Nanobody variants against the pneumococcal protein SP70585_0254

The target is the UPF0473 protein SP70585_0254 from Streptococcus pneumoniae. Its binding site spans strands, a helical region and loops, with hydrophobic side chains bordered by many acidic ones.

Target sequence: MSHDHNHDHEERELITLVDEQGNETLFEILLTIDGKEEFGKNYVLLVPVNAEEDEDGQVEIQAYSFIENEDGTEGELQPIPEDSEDEWNMIEEVFNSFMEE

Starting nanobody: QVQLVESGGALVQPGGSLRLSCAASGFTFRLFPMRWYRQAPGKEREWVAAISLLDGKTTYEDSVKGRFTISRDDARNTVYLQMNSLKPEDTAVYYCAAEQVLRIIGGSGDDTKIHWGQGTQVTVSS

All structures and outcomes here are model predictions, untested by experiment. Numbering runs sequentially along each chain, without an antibody scheme. Residues belong to the binder unless marked as the target's. Each variant is built on and compared with the reference, the best design so far.

What do D110→G and T112→S do in CDR3?

Result: Predicted binding is about the same, and the starting design stays the reference. Position 110 has no steady contact either way, while serine gives up threonine's hydrogen bond to target Q58, suggesting that this bond matters little.

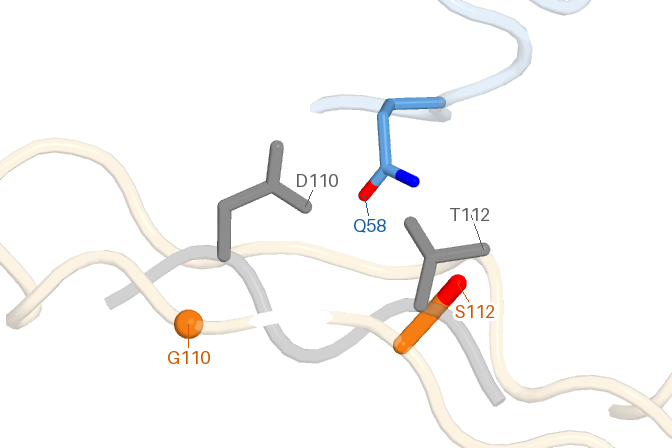
T112→S and D110→G with target Q58, old side chains in gray, new in orange and target residues in blue. The close-ups each come from a single predicted structure, whose polar contacts are dashed; the discussion ignores those that don't recur across predictions.

How do R30→T and P33→Y fare in CDR1?

Result: The pair is predicted to weaken binding. Y33 packs against and hydrogen-bonds to target E53, but T30 loses arginine's salt bridge to target E28 and its contact with target H9. R35 also loses its salt bridge to target E53. These losses may outweigh the tyrosine's contribution.

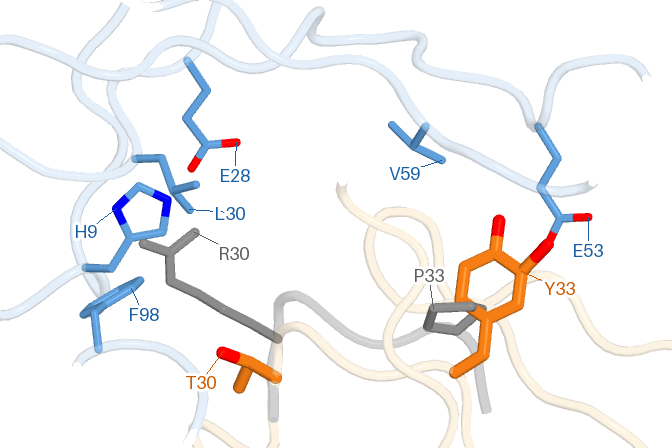
R30→T and P33→Y with target H9, E28 and E53.

What about R30→F, R35→Y, I105→F and G106→R together?

Result: This variant scores level with the reference and is not kept. Salt bridges from positions 30 and 35 disappear, while R106 forms new ones with target E85 and E92, possibly compensating. F105 preserves isoleucine's packing against target E60 and its backbone hydrogen bond to target I61.

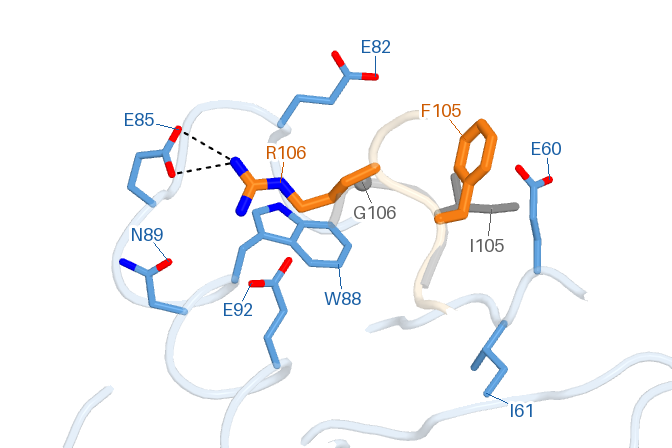
I105→F and G106→R with target E60, I61, E85 and E92.

What follows from T28→M, R35→E, K57→L and I104→Y?

Result: Predicted binding is far weaker, with no reliable bound structure. R35 and K57 can no longer form salt bridges with target E53 and E52, and tyrosine may crowd the space I104 fills beside target I61 and F95. No single change can be blamed.

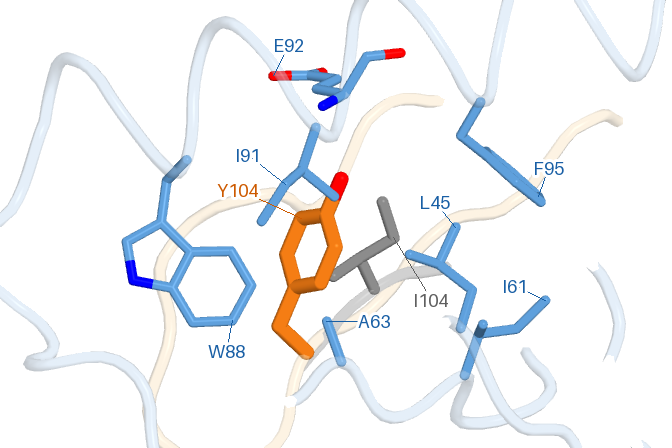
I104→Y with target I61, W88, E92 and F95.

How do T28→V and G107→A compare?

Result: They are expected to enhance affinity greatly, and this variant becomes the reference. Valine trades threonine's hydrogen bond to the backbone of target F98 for packing against that residue, while keeping its contacts with target M99. A methyl group plausibly suits these nonpolar neighbors better than a hydroxyl. A107 rests against target E92, which glycine only grazes.

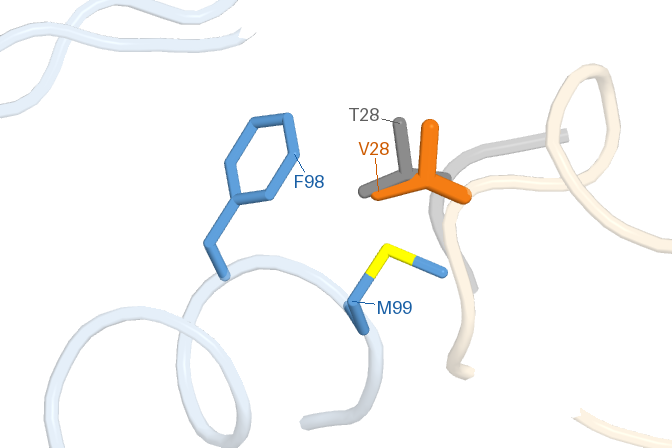
T28→V with target F98 and M99.

What if V28→T and A107→G come with S52→T and L53→A?

Result: The variant scores far below the reference. The two reversions remove the packing against target F98 and E92, probably explaining much of the drop. Neither T52 nor A53 makes a lasting contact in exchange.

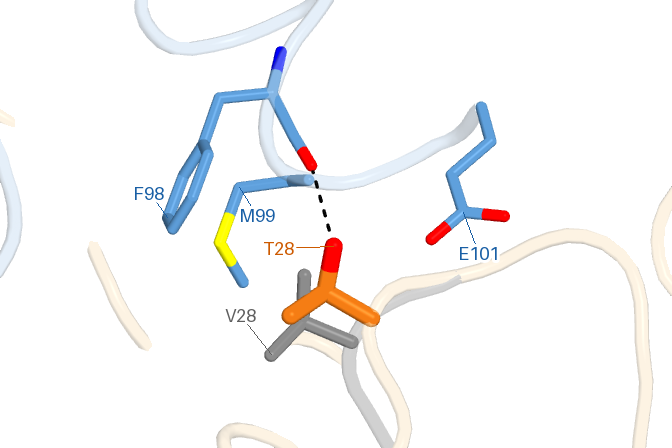
V28→T with target F98, M99 and E101.

What do V28→P, D55→R, I105→P and A107→G bring?

Result: They are predicted to weaken binding sharply. Both prolines still pack against the target, but proline has no amide hydrogen to donate, and the backbone bonds from position 28 to target M99 and from 105 to target I61 vanish. That is a likely cause, alongside the lost A107 contact.

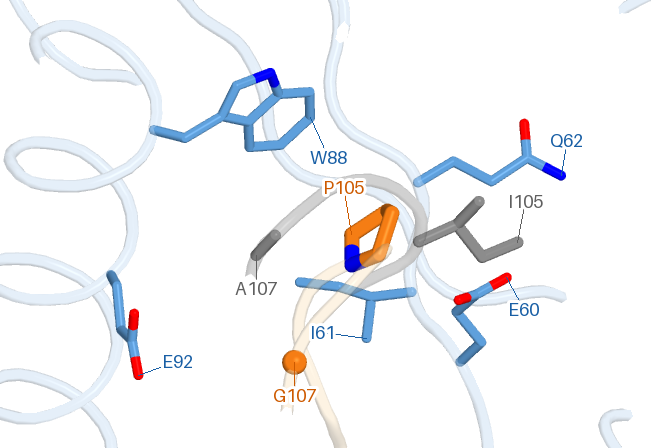
I105→P and A107→G with target E60, I61, W88 and E92.

How does CDR3 respond to S108→Y and G109→R?

Result: Predicted binding is much weaker. R109 gains a salt bridge to target E92, but Y108 lies against target D56 and Q58, giving up serine's backbone bond to target E92. R103 also loses its salt bridge to target E60. The loop may be rearranging unfavorably.

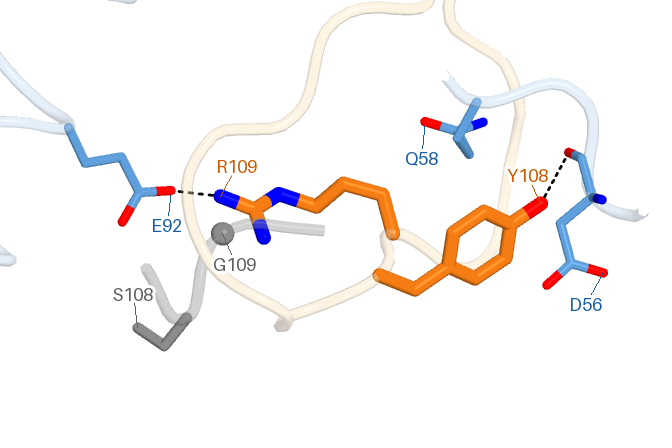
S108→Y and G109→R with target D56, Q58 and E92, the old binder overlaid on the new pose.

What does L54→F do in CDR2?

Result: It is predicted to strengthen binding slightly and joins the reference. Leucine only skims the surface here, whereas phenylalanine packs against target V47, N50 and A51. The larger ring seems to cover this patch more fully.

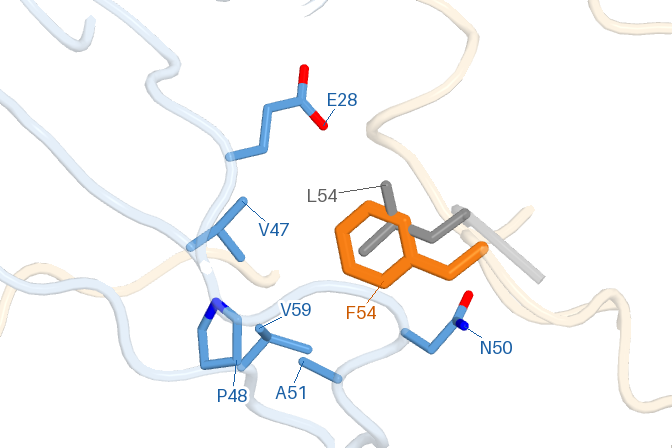
L54→F with target V47, N50 and A51.

What happens with L31→E and A107→W?

Result: The pair is expected to reduce affinity greatly, and no dependable complex emerges. L31 sits among target L30, F98 and M99, where burying a charge would probably be costly. Tryptophan may also be too large for alanine's place beside target E92.

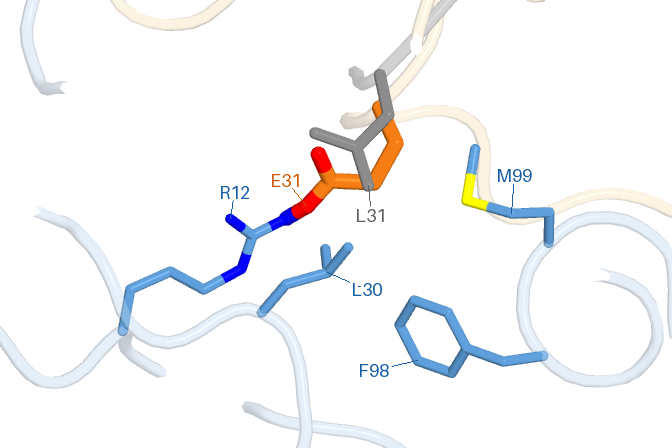
L31→E with target L30, F98 and M99.

What is the effect of Q100→N?

Result: Predicted binding is essentially unchanged, so the reference stands. Glutamine packs against target M99, while the shorter asparagine only brushes it and its neighbors. That contact appears dispensable.

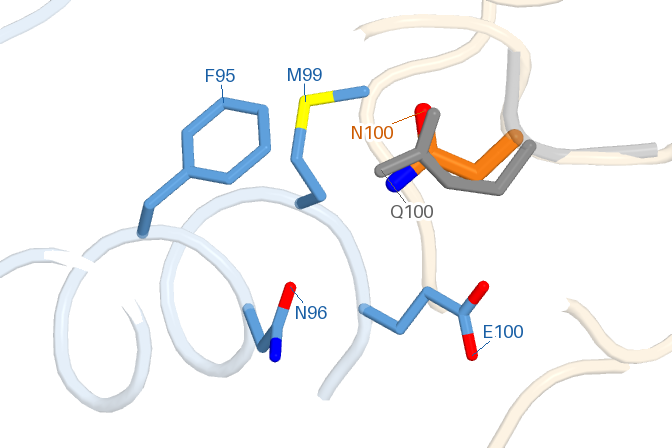
Q100→N with target F95, N96, M99 and E100.

How do V28→T, F54→I, D55→R and D110→S fare?

Result: They score far below the reference, and the binder cannot be placed with confidence. Replacing V28 beside target F98 and F54 beside target V47 may contribute. Removing the acidic D55 from beside target E52 looks helpful on charge alone, but does not rescue the combination.

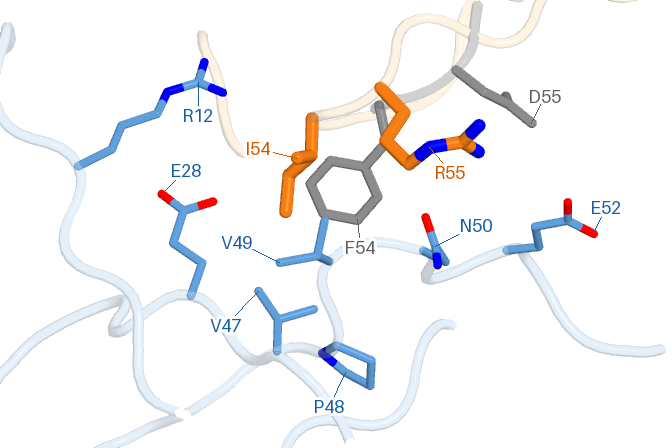
F54→I and D55→R with target V47, N50 and E52.

What about F54→L with G56→S?

Result: Predicted binding is slightly weaker. Leucine keeps the packing against target A51 but loses that against target V47 and N50, and S56 makes only a glancing contact. This fits a modest advantage for the aromatic ring.

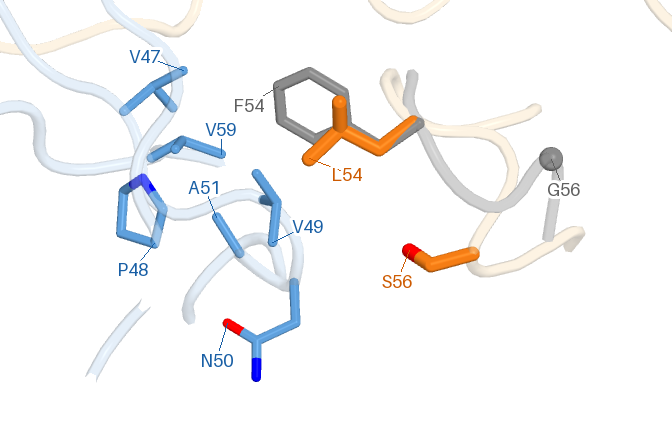
F54→L and G56→S with target V47, N50 and A51.

What comes of V101→Y and S108→Y?

Result: These changes are expected to reduce affinity severely, leaving the bound arrangement uncertain. In the reference, V101 forms a backbone bond with target V59, and S108 lies near target E92. Bulky rings may disturb this fit. Both variants containing Y108 score poorly, though neither isolates it.

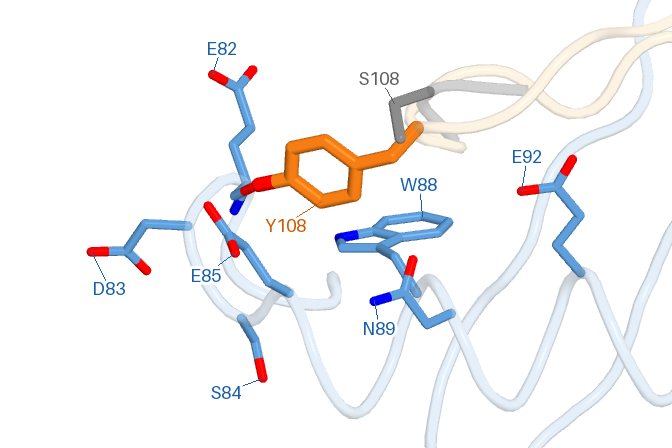
S108→Y with target E85, W88 and E92.

How do P33→D, S52→T, G56→A and Q100→N compare?

Result: Predicted binding is stronger, and all four enter the reference. T52 packs against target E53, which serine scarcely reaches. However, D33 puts a negative charge near that same glutamate, A56 has no stable contact, and N100 loosens the packing against target M99. The contacts do not readily explain the gain.

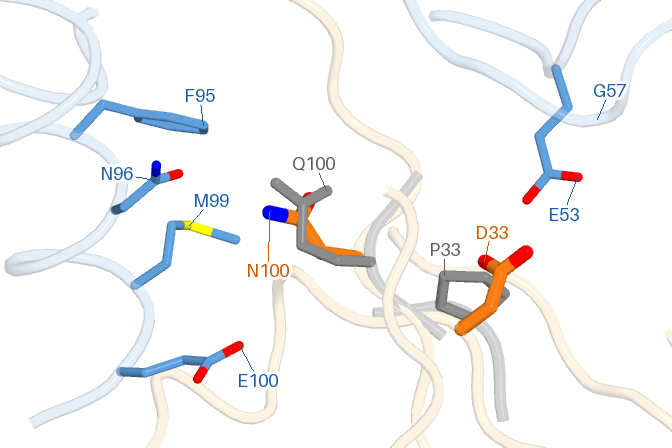
Q100→N and P33→D with target E53, F95 and M99.

What do R30→H, L102→W, I104→R and G106→F do?

Result: The variant scores below the reference. W102 adds contacts with target L30 and V47, and F106 with target E82 and W88. Yet H30 loses the salt bridge to target E28, R104 abandons target I61 and F95, and L31 no longer packs against target L30. The added bulk apparently fails to compensate.

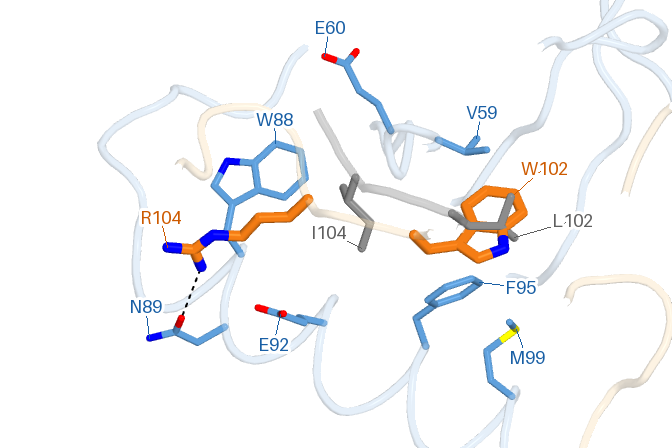
L102→W and I104→R with target V59, W88, N89 and F95.

What does V28→T do on its own?

Result: It is predicted to weaken binding, so valine stays. Threonine regains its hydrogen bond to the backbone of target F98 but loses the packing against that residue. As the two side chains are similar in size, this points to a preference for nonpolar contact here.

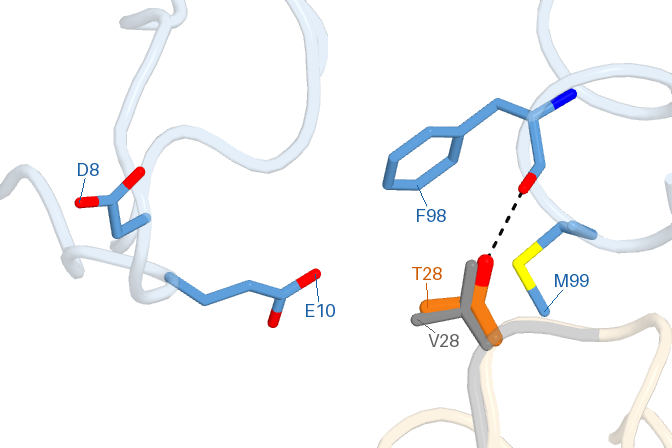
V28→T with target F98 and M99.

The best design carries T28→V, P33→D, S52→T, L54→F, G56→A, Q100→N and G107→A. It scores far above the start, and its interface is modelled with confidence.

Final nanobody: QVQLVESGGALVQPGGSLRLSCAASGFVFRLFDMRWYRQAPGKEREWVAAITLFDAKTTYEDSVKGRFTISRDDARNTVYLQMNSLKPEDTAVYYCAAENVLRIIGASGDDTKIHWGQGTQVTVSS

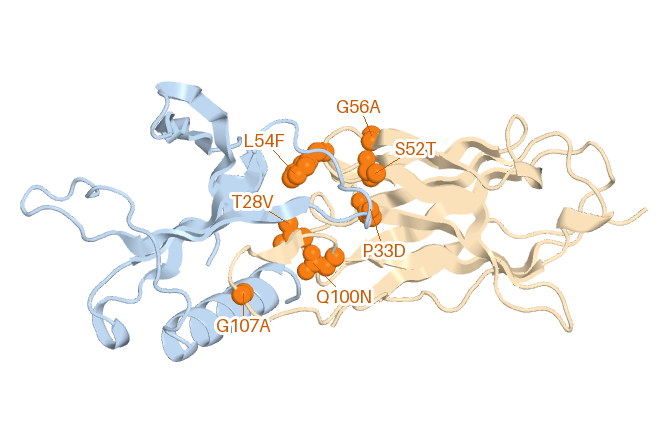
The final complex, with the target pale blue, the binder pale orange and side chains that differ from the start as orange spheres.

The predictions favor a binder that covers the target's hydrophobic surface with moderately sized nonpolar side chains. In CDR1, V28 and L31 meet target F98 and M99, and in CDR3, L102 and I104 meet target I61 and F95. Single changes support valine over threonine at 28 and, slightly, phenylalanine over leucine at 54. Backbone hydrogen bonds from 101, 103 and 105 hold CDR3 along target V59 and I61. Small residues at 107 to 109 appear to suit the approach to target E92, and R30 offers a charge partner for target E28.

The predictions disfavor variants with proline at 28 and 105, charge at 31 or 104, or large rings at 101, 107 or 108, although all these warnings come from combined changes. Despite the target's acidity, added positive charge brings no dependable predicted gain, so the safer priorities are close packing and intact backbone pairing.